Engineer: The target is a bacterial methylated-DNA--protein-cysteine methyltransferase, a DNA repair protein. Its site combines helices and loops.

Target sequence: MSEFTVMENQSHTCVHHISYYSSPLGVITLAADGKGLVGLWFEGQKHYGRGLSDNRQAVDTPPIRQARQWLDLYFSGRAVDFTPPLHLVGTDFQLAVWRELLTIPAGQTVTYRQIAARIARRKGVDSMSAQAVGNAVGHNPISIIIPCHRVLGTDGSLRGYAGGLERKEWLLRHEGVTLPSEPHQ

Starting minibinder: LKEQKKILKKRLKILFKEMDDYGKKYGDPEDPEVQENPEYVKTFDAFYKIMDKLEAQLAKVFELERKLQ

Computed backbone of the complex, before any changes:
């Protein structure tokens, strides 16, 4: 009832443009509106399609084409040095977390604690909740491009990923990150 | 302003500890089952609203301090 329909900057009242991308990790759904990319989801992932309106069209718009180009370069093994236009909808805290995630280069990782510390510094406060950071990381609407898969536990553990731990491990190994456990498959 | 800033920072620190203590009961915040738990979602939505209110108040204090310089 109050979930979906009370969101600010509502994309659910506008047309969403949907397209599908075939990837080594399965089908990816790309979604955009007139302002930019609003979603990138693996098939079967948690929070799939969150925020999408019922008014959807199968159209490759400029943000979607740029996202396709981004994914082509990424899966070819290259570090991508641009970001497609994004239209992120979320709480101020979620946006702050996702913005910090965007700064993590391919091949590098950070901990949830490090993200929390960076946000605390930017906000001028003494600390930040690691639980709140983890929650916001898990609600990332644009997988891969906002690189929540690059966030690990302090002990190097993968913890969680909306697309599943197998995909998280694959993405990290694709980027050249050395993981403490043997490759999962 | 100086005392108000200190009070707001302290309230935020307490809130963040409460968020962390509460979340421990449910497990990893990136676990899809935790994120979809209705009680967890409802409680964290409430935490975020309180956090946003306190941070907005603190931002006003920072702005007023800047103007006094």

Analyst: All structures and binding outcomes discussed here are computed, not measured.

Engineer: The first round pairs p.Glu30Met with p.Phe47Lys. Binder loop residue Glu30 hydrogen-bonds to target Tyr112 and lies against target Val137, Gly138 and Gly160. Binder Phe47, in helix 3, has no stable contact.

Analyst: The pair is favored by the calculation and becomes the incumbent, the design that further substitutions build on. Met30 nestles among target Tyr112, Gly134, Val137, Val151 and Gly160, a patch that probably suits a nonpolar chain. Binder Asp28 now bonds to target Tyr112 and Arg159. Neither substitution can be credited separately.

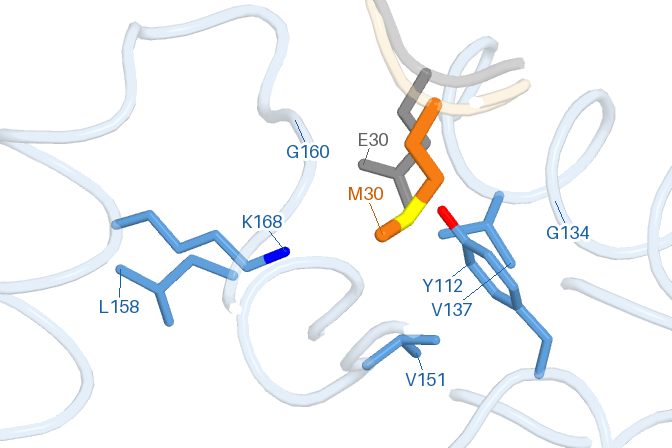
Substitution p.Glu30Met near target Tyr112, Val137 and Val151, with the old side chain gray, the new orange and target residues blue. These views use one predicted model apiece and draw its polar contacts as dashes; the description keeps to bonds found in a majority of the models.

Engineer: What about p.Tyr40Leu? This helix 3 tyrosine hydrogen-bonds to target Gln131.

Analyst: It is predicted to be very harmful. No reliable binding arrangement emerges, perhaps because leucine cannot supply that bond.

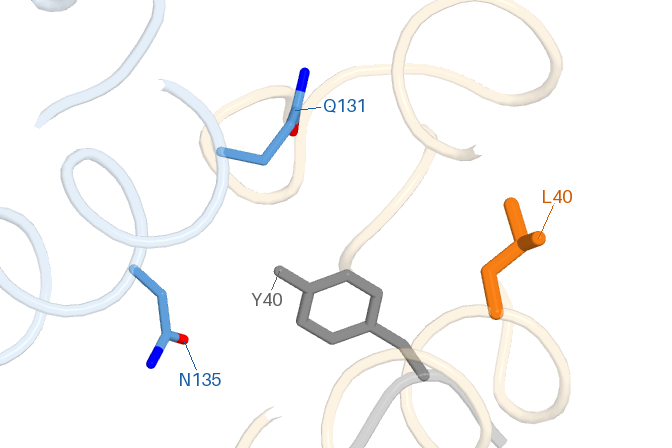
Substitution p.Tyr40Leu beside target Gln131 and Asn135.

Engineer: Next are p.Gln35Lys and p.Glu55Asp. Gln35, in helix 2, hydrogen-bonds to target His47 and touches target Gly138 and His139. Glu55, in helix 3, forms a salt bridge with target Lys123.

Analyst: The predicted effect is strongly negative, and the binder's placement becomes uncertain. Either polar contact may have been disrupted.

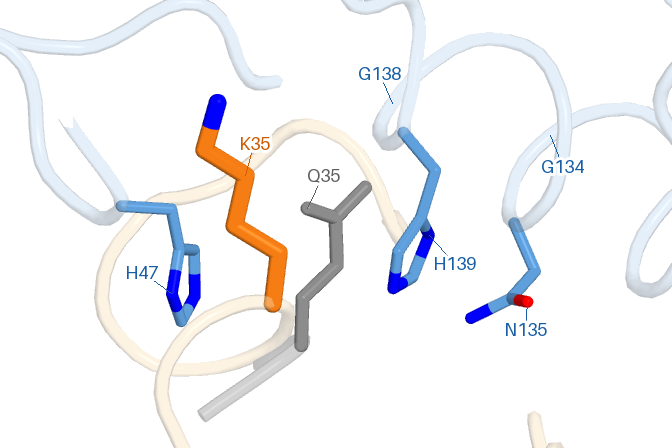
Substitution p.Gln35Lys near target His47, Gly138 and His139.

Engineer: And p.Pro29Tyr with p.Glu55Tyr? The loop proline rests against target Tyr112, Gln131, Gly134 and Asn135, while Glu55 pairs with target Lys123.

Analyst: Together they are computed to be roughly neutral, so the incumbent stays. The binder shifts, with Tyr29 hydrogen-bonding to target Gln131 and Asn135, and Tyr55 meeting target Asp92, Phe93 and Ala96. These gains may offset losses, including binder Asp20's bonds to the target backbone.

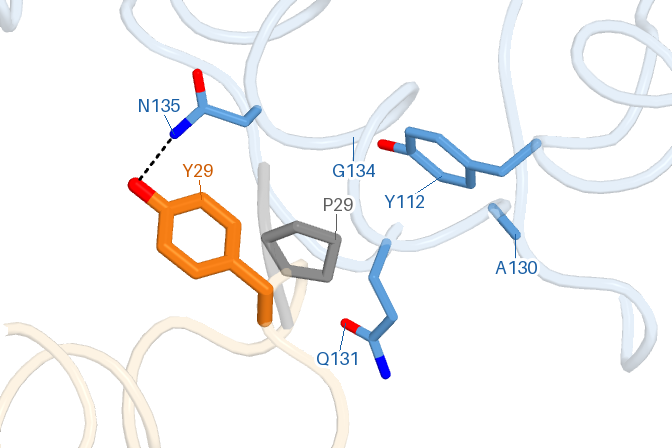
Substitution p.Pro29Tyr among target Tyr112, Gln131 and Asn135.

Engineer: In helix 3, p.Tyr48Asn replaces a ring that hydrogen-bonds to target Thr91 and leans on target Phe93.

Analyst: It is predicted to be harmless, though it is not kept. Asn48 makes no lasting contact, suggesting that the tyrosine contributes little.

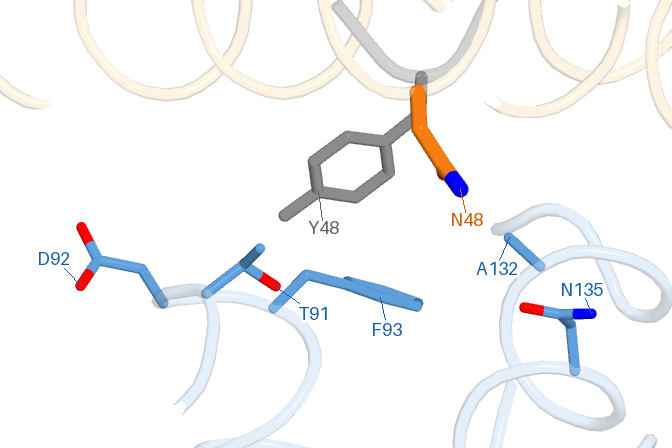
Substitution p.Tyr48Asn near target Thr91 and Phe93.

Engineer: How do p.Met30Glu and p.Tyr40Phe fare? Met30 occupies the patch around target Val137 and Val151, and Tyr40 bonds to target Gln131.

Analyst: They are heavily disfavored by the calculation, with no dependable complex. Returning a charge to that patch, removing the tyrosine hydroxyl, or both could be responsible.

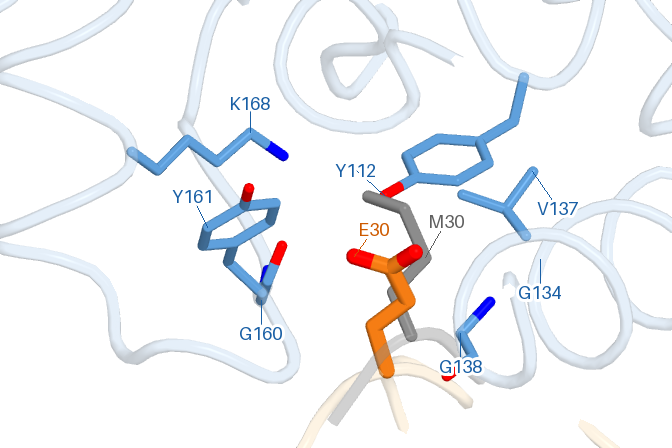
Substitution p.Met30Glu beside target Tyr112, Val137 and Gly160.

Engineer: Then come p.Gln35Thr and p.Tyr40Ser, at positions that hydrogen-bond to target His47 and Gln131, respectively.

Analyst: These are expected to reduce affinity sharply. The binder cannot be placed with confidence; plausibly the shorter side chains fail to reach those partners.

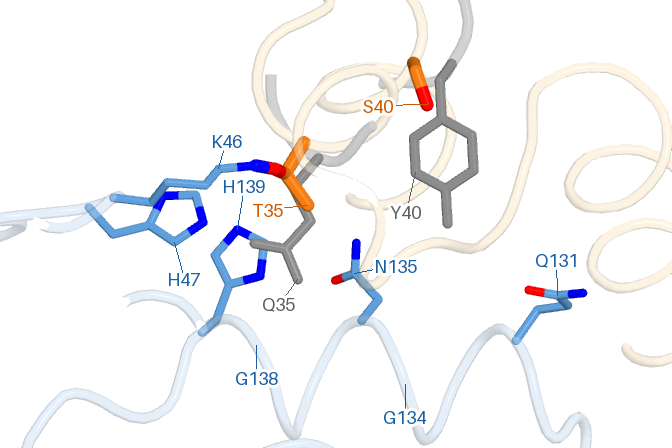
Substitutions p.Gln35Thr and p.Tyr40Ser with target His47 and Gln131.

Engineer: What of p.Leu12Tyr with p.Glu55Pro? Leu12, in helix 1, grazes target Val125, and Glu55 has its bridge to target Lys123.

Analyst: This round is computed to be highly unfavorable and yields no trustworthy arrangement. Proline lacks a backbone amide hydrogen and may distort helix 3, although the bulky tyrosine could contribute.

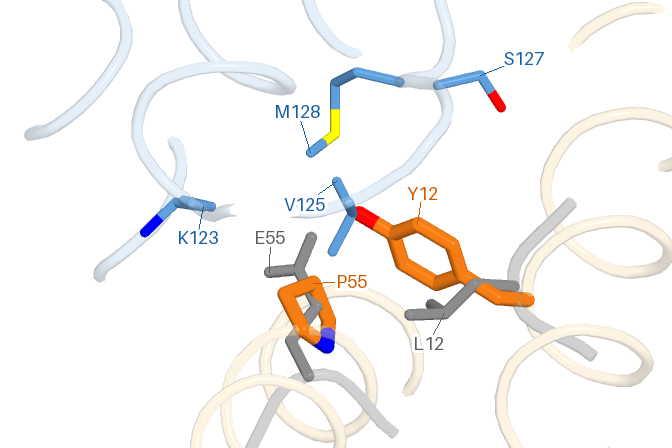
Substitutions p.Glu55Pro and p.Leu12Tyr near target Lys123 and Val125.

Engineer: Consider p.Asp28Phe and p.Pro32Val. The loop aspartate hydrogen-bonds to target Tyr112 and forms a salt bridge with target Arg159. Pro32, in helix 2, touches target Lys46 and Tyr161.

Analyst: Their predicted effect is negative. The binder shifts and Val32 disengages. Phe28 contacts target Tyr112, Ala130, Gln131, Gly134 and Arg159, but that packing may not replace the charge pairing.

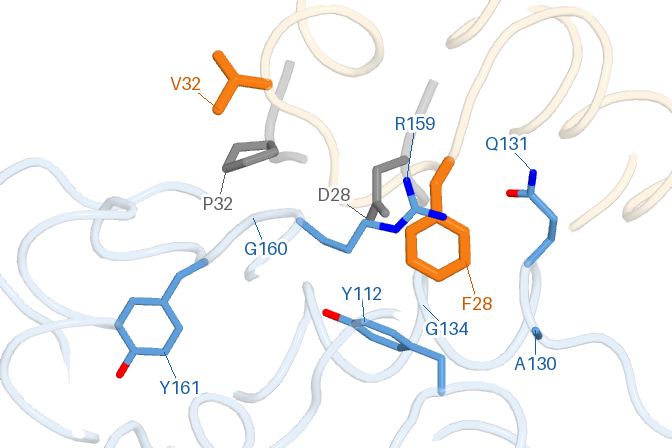
Substitutions p.Asp28Phe and p.Pro32Val with target Tyr112, Arg159 and Tyr161.

Engineer: And p.Lys10Glu, at a helix 1 position without a stable target contact?

Analyst: Predicted affinity is essentially unchanged, and the incumbent stands. Glu10 also stays clear of the target, which probably explains why charge reversal is tolerated.

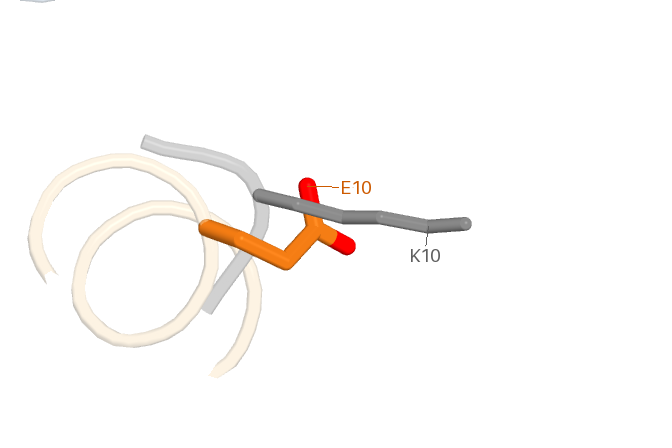
Substitution p.Lys10Glu, with no target residue close enough to draw.

Engineer: In helix 2, p.Glu36Tyr replaces a salt-bridge partner of target Lys46.

Analyst: That is disfavored by the calculation. Tyr36 instead touches and hydrogen-bonds to target His47, apparently a poor trade for the charge pair.

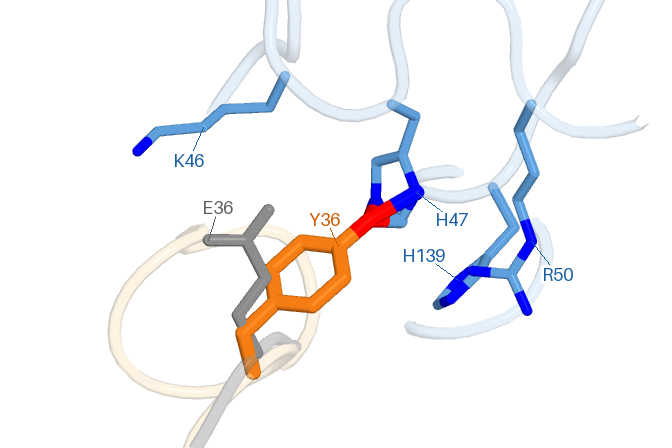
Substitution p.Glu36Tyr beside target Lys46 and His47.

Engineer: Next are p.Met19Phe and p.Gln35Ala. Met19, in helix 1, lies against target Ser129 and Ala132, while Gln35 bonds to target His47.

Analyst: The combination is predicted to be very harmful. Phe19 keeps the same neighbors, Ala35 merely brushes target Lys46, and binder Met30 loses target Val151. Losing the glutamine's contacts is a plausible cause, but so is the added bulk at position 19.

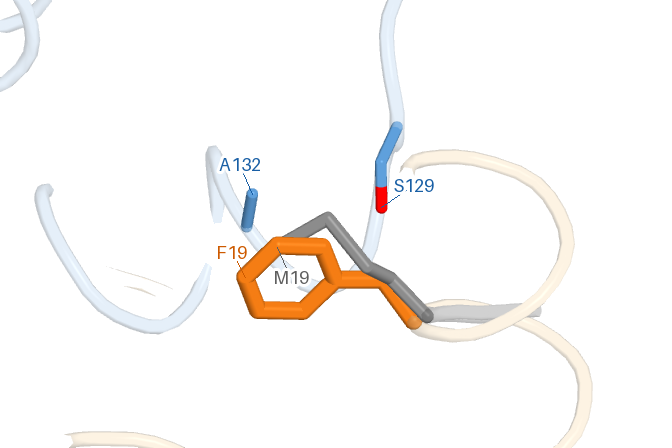
Substitution p.Met19Phe against target Ser129 and Ala132.

Engineer: What about p.Phe16Trp with p.Tyr40His? Phe16, in helix 1, covers target Ser127, Met128 and Ser129, and Tyr40 bonds to target Gln131.

Analyst: The predicted effect is severely negative, leaving no credible placement. Histidine may fall short of target Gln131, or tryptophan may crowd the target loop.

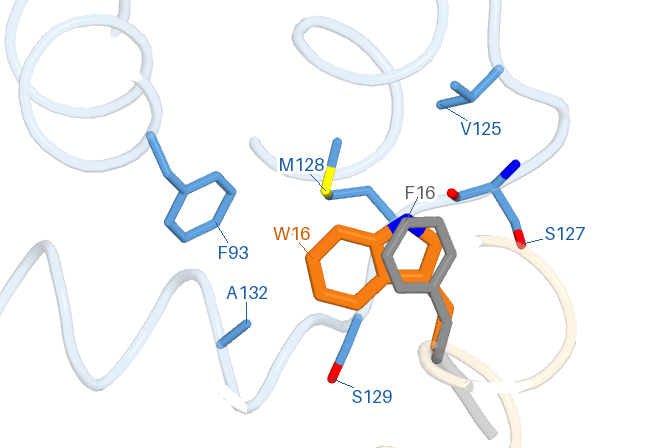
Substitution p.Phe16Trp near target Ser127, Met128 and Ser129.

Engineer: And p.Glu55Leu alone, replacing the salt-bridge partner of target Lys123?

Analyst: It is expected to enhance affinity and gives the new incumbent. Leu55 lightly touches target Phe93, Lys123, Val125 and Met128, and binder Glu33 gains a salt bridge to target Lys46. The largely nonpolar surroundings may suit leucine better than glutamate.

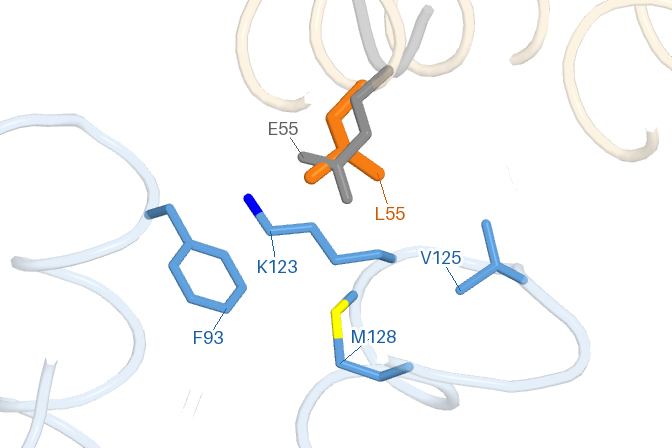
Substitution p.Glu55Leu among target Phe93, Lys123, Val125 and Met128.

Engineer: Then come p.Tyr22Leu and p.Asp52Ser. Tyr22, in helix 1, has no persistent contact, and Asp52, in helix 3, skims target Thr91 and Phe93.

Analyst: The pair is computed to be favorable, and both join the incumbent. Leu22 grazes target Gln131 and Ser52 has no stable partner, which explains little. However, the backbones of binder Gly23 and Gly27 gain hydrogen bonds to target Gln131, so the benefit may be indirect.

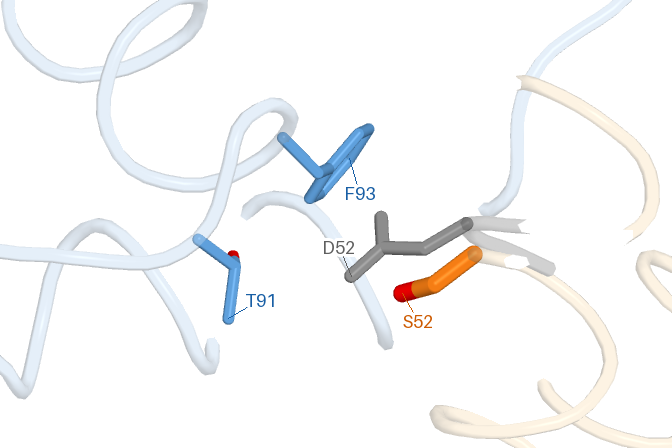
Substitution p.Asp52Ser near target Thr91 and Phe93.

Engineer: How about p.Phe16Met and p.Leu22Ala? Phe16 covers target Ser127 through Ser129, and Leu22 just reaches target Gln131.

Analyst: They are expected to reduce affinity. Met16 keeps target Met128 and Ser129 but loses Ser127, Ala22 makes no stable contact, and both glycine bonds disappear. Smaller side chains may support this region less well.

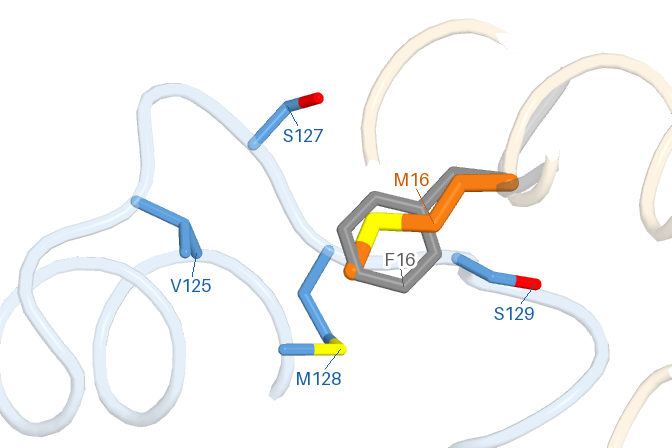
Substitution p.Phe16Met beside target Ser127, Met128 and Ser129.

Engineer: Which design is best overall?

Analyst: The incumbent carrying p.Tyr22Leu, p.Glu30Met, p.Phe47Lys, p.Asp52Ser and p.Glu55Leu. The calculation strongly favors it over the start, and its interface is confidently predicted.

Final sequence: LKEQKKILKKRLKILFKEMDDLGKKYGDPMDPEVQENPEYVKTFDAKYKIMSKLLAQLAKVFELERKLQ

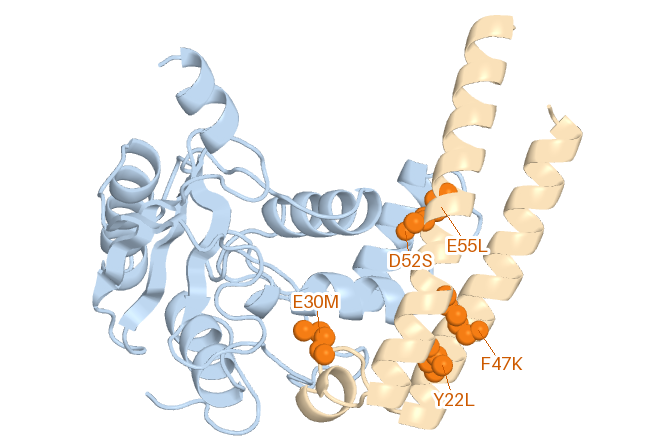
The final complex, with the target pale blue, the binder pale orange and substituted side chains as orange spheres.

Engineer: What does this target want from a binder?

Analyst: The predictions favor nonpolar side chains at binder positions 30 and 55: methionine beside target Val137 and Val151, and leucine near target Lys123. They also favor keeping binder Phe16 on the target loop around Met128, and acidic binder Asp28 and Glu36 opposite target Arg159 and Lys46. Target Gln131 appears to be a hydrogen-bonding hub, engaged by binder Asp20, Tyr40 and the backbones of Gly23 and Gly27. Binder positions 10 and 48 look tolerant.

The predictions argue against replacing Tyr40, since every variant there is strongly disfavored, although only leucine appears alone. Replacing Gln35 or putting proline at position 55 also looks risky, but that evidence comes entirely from paired substitutions.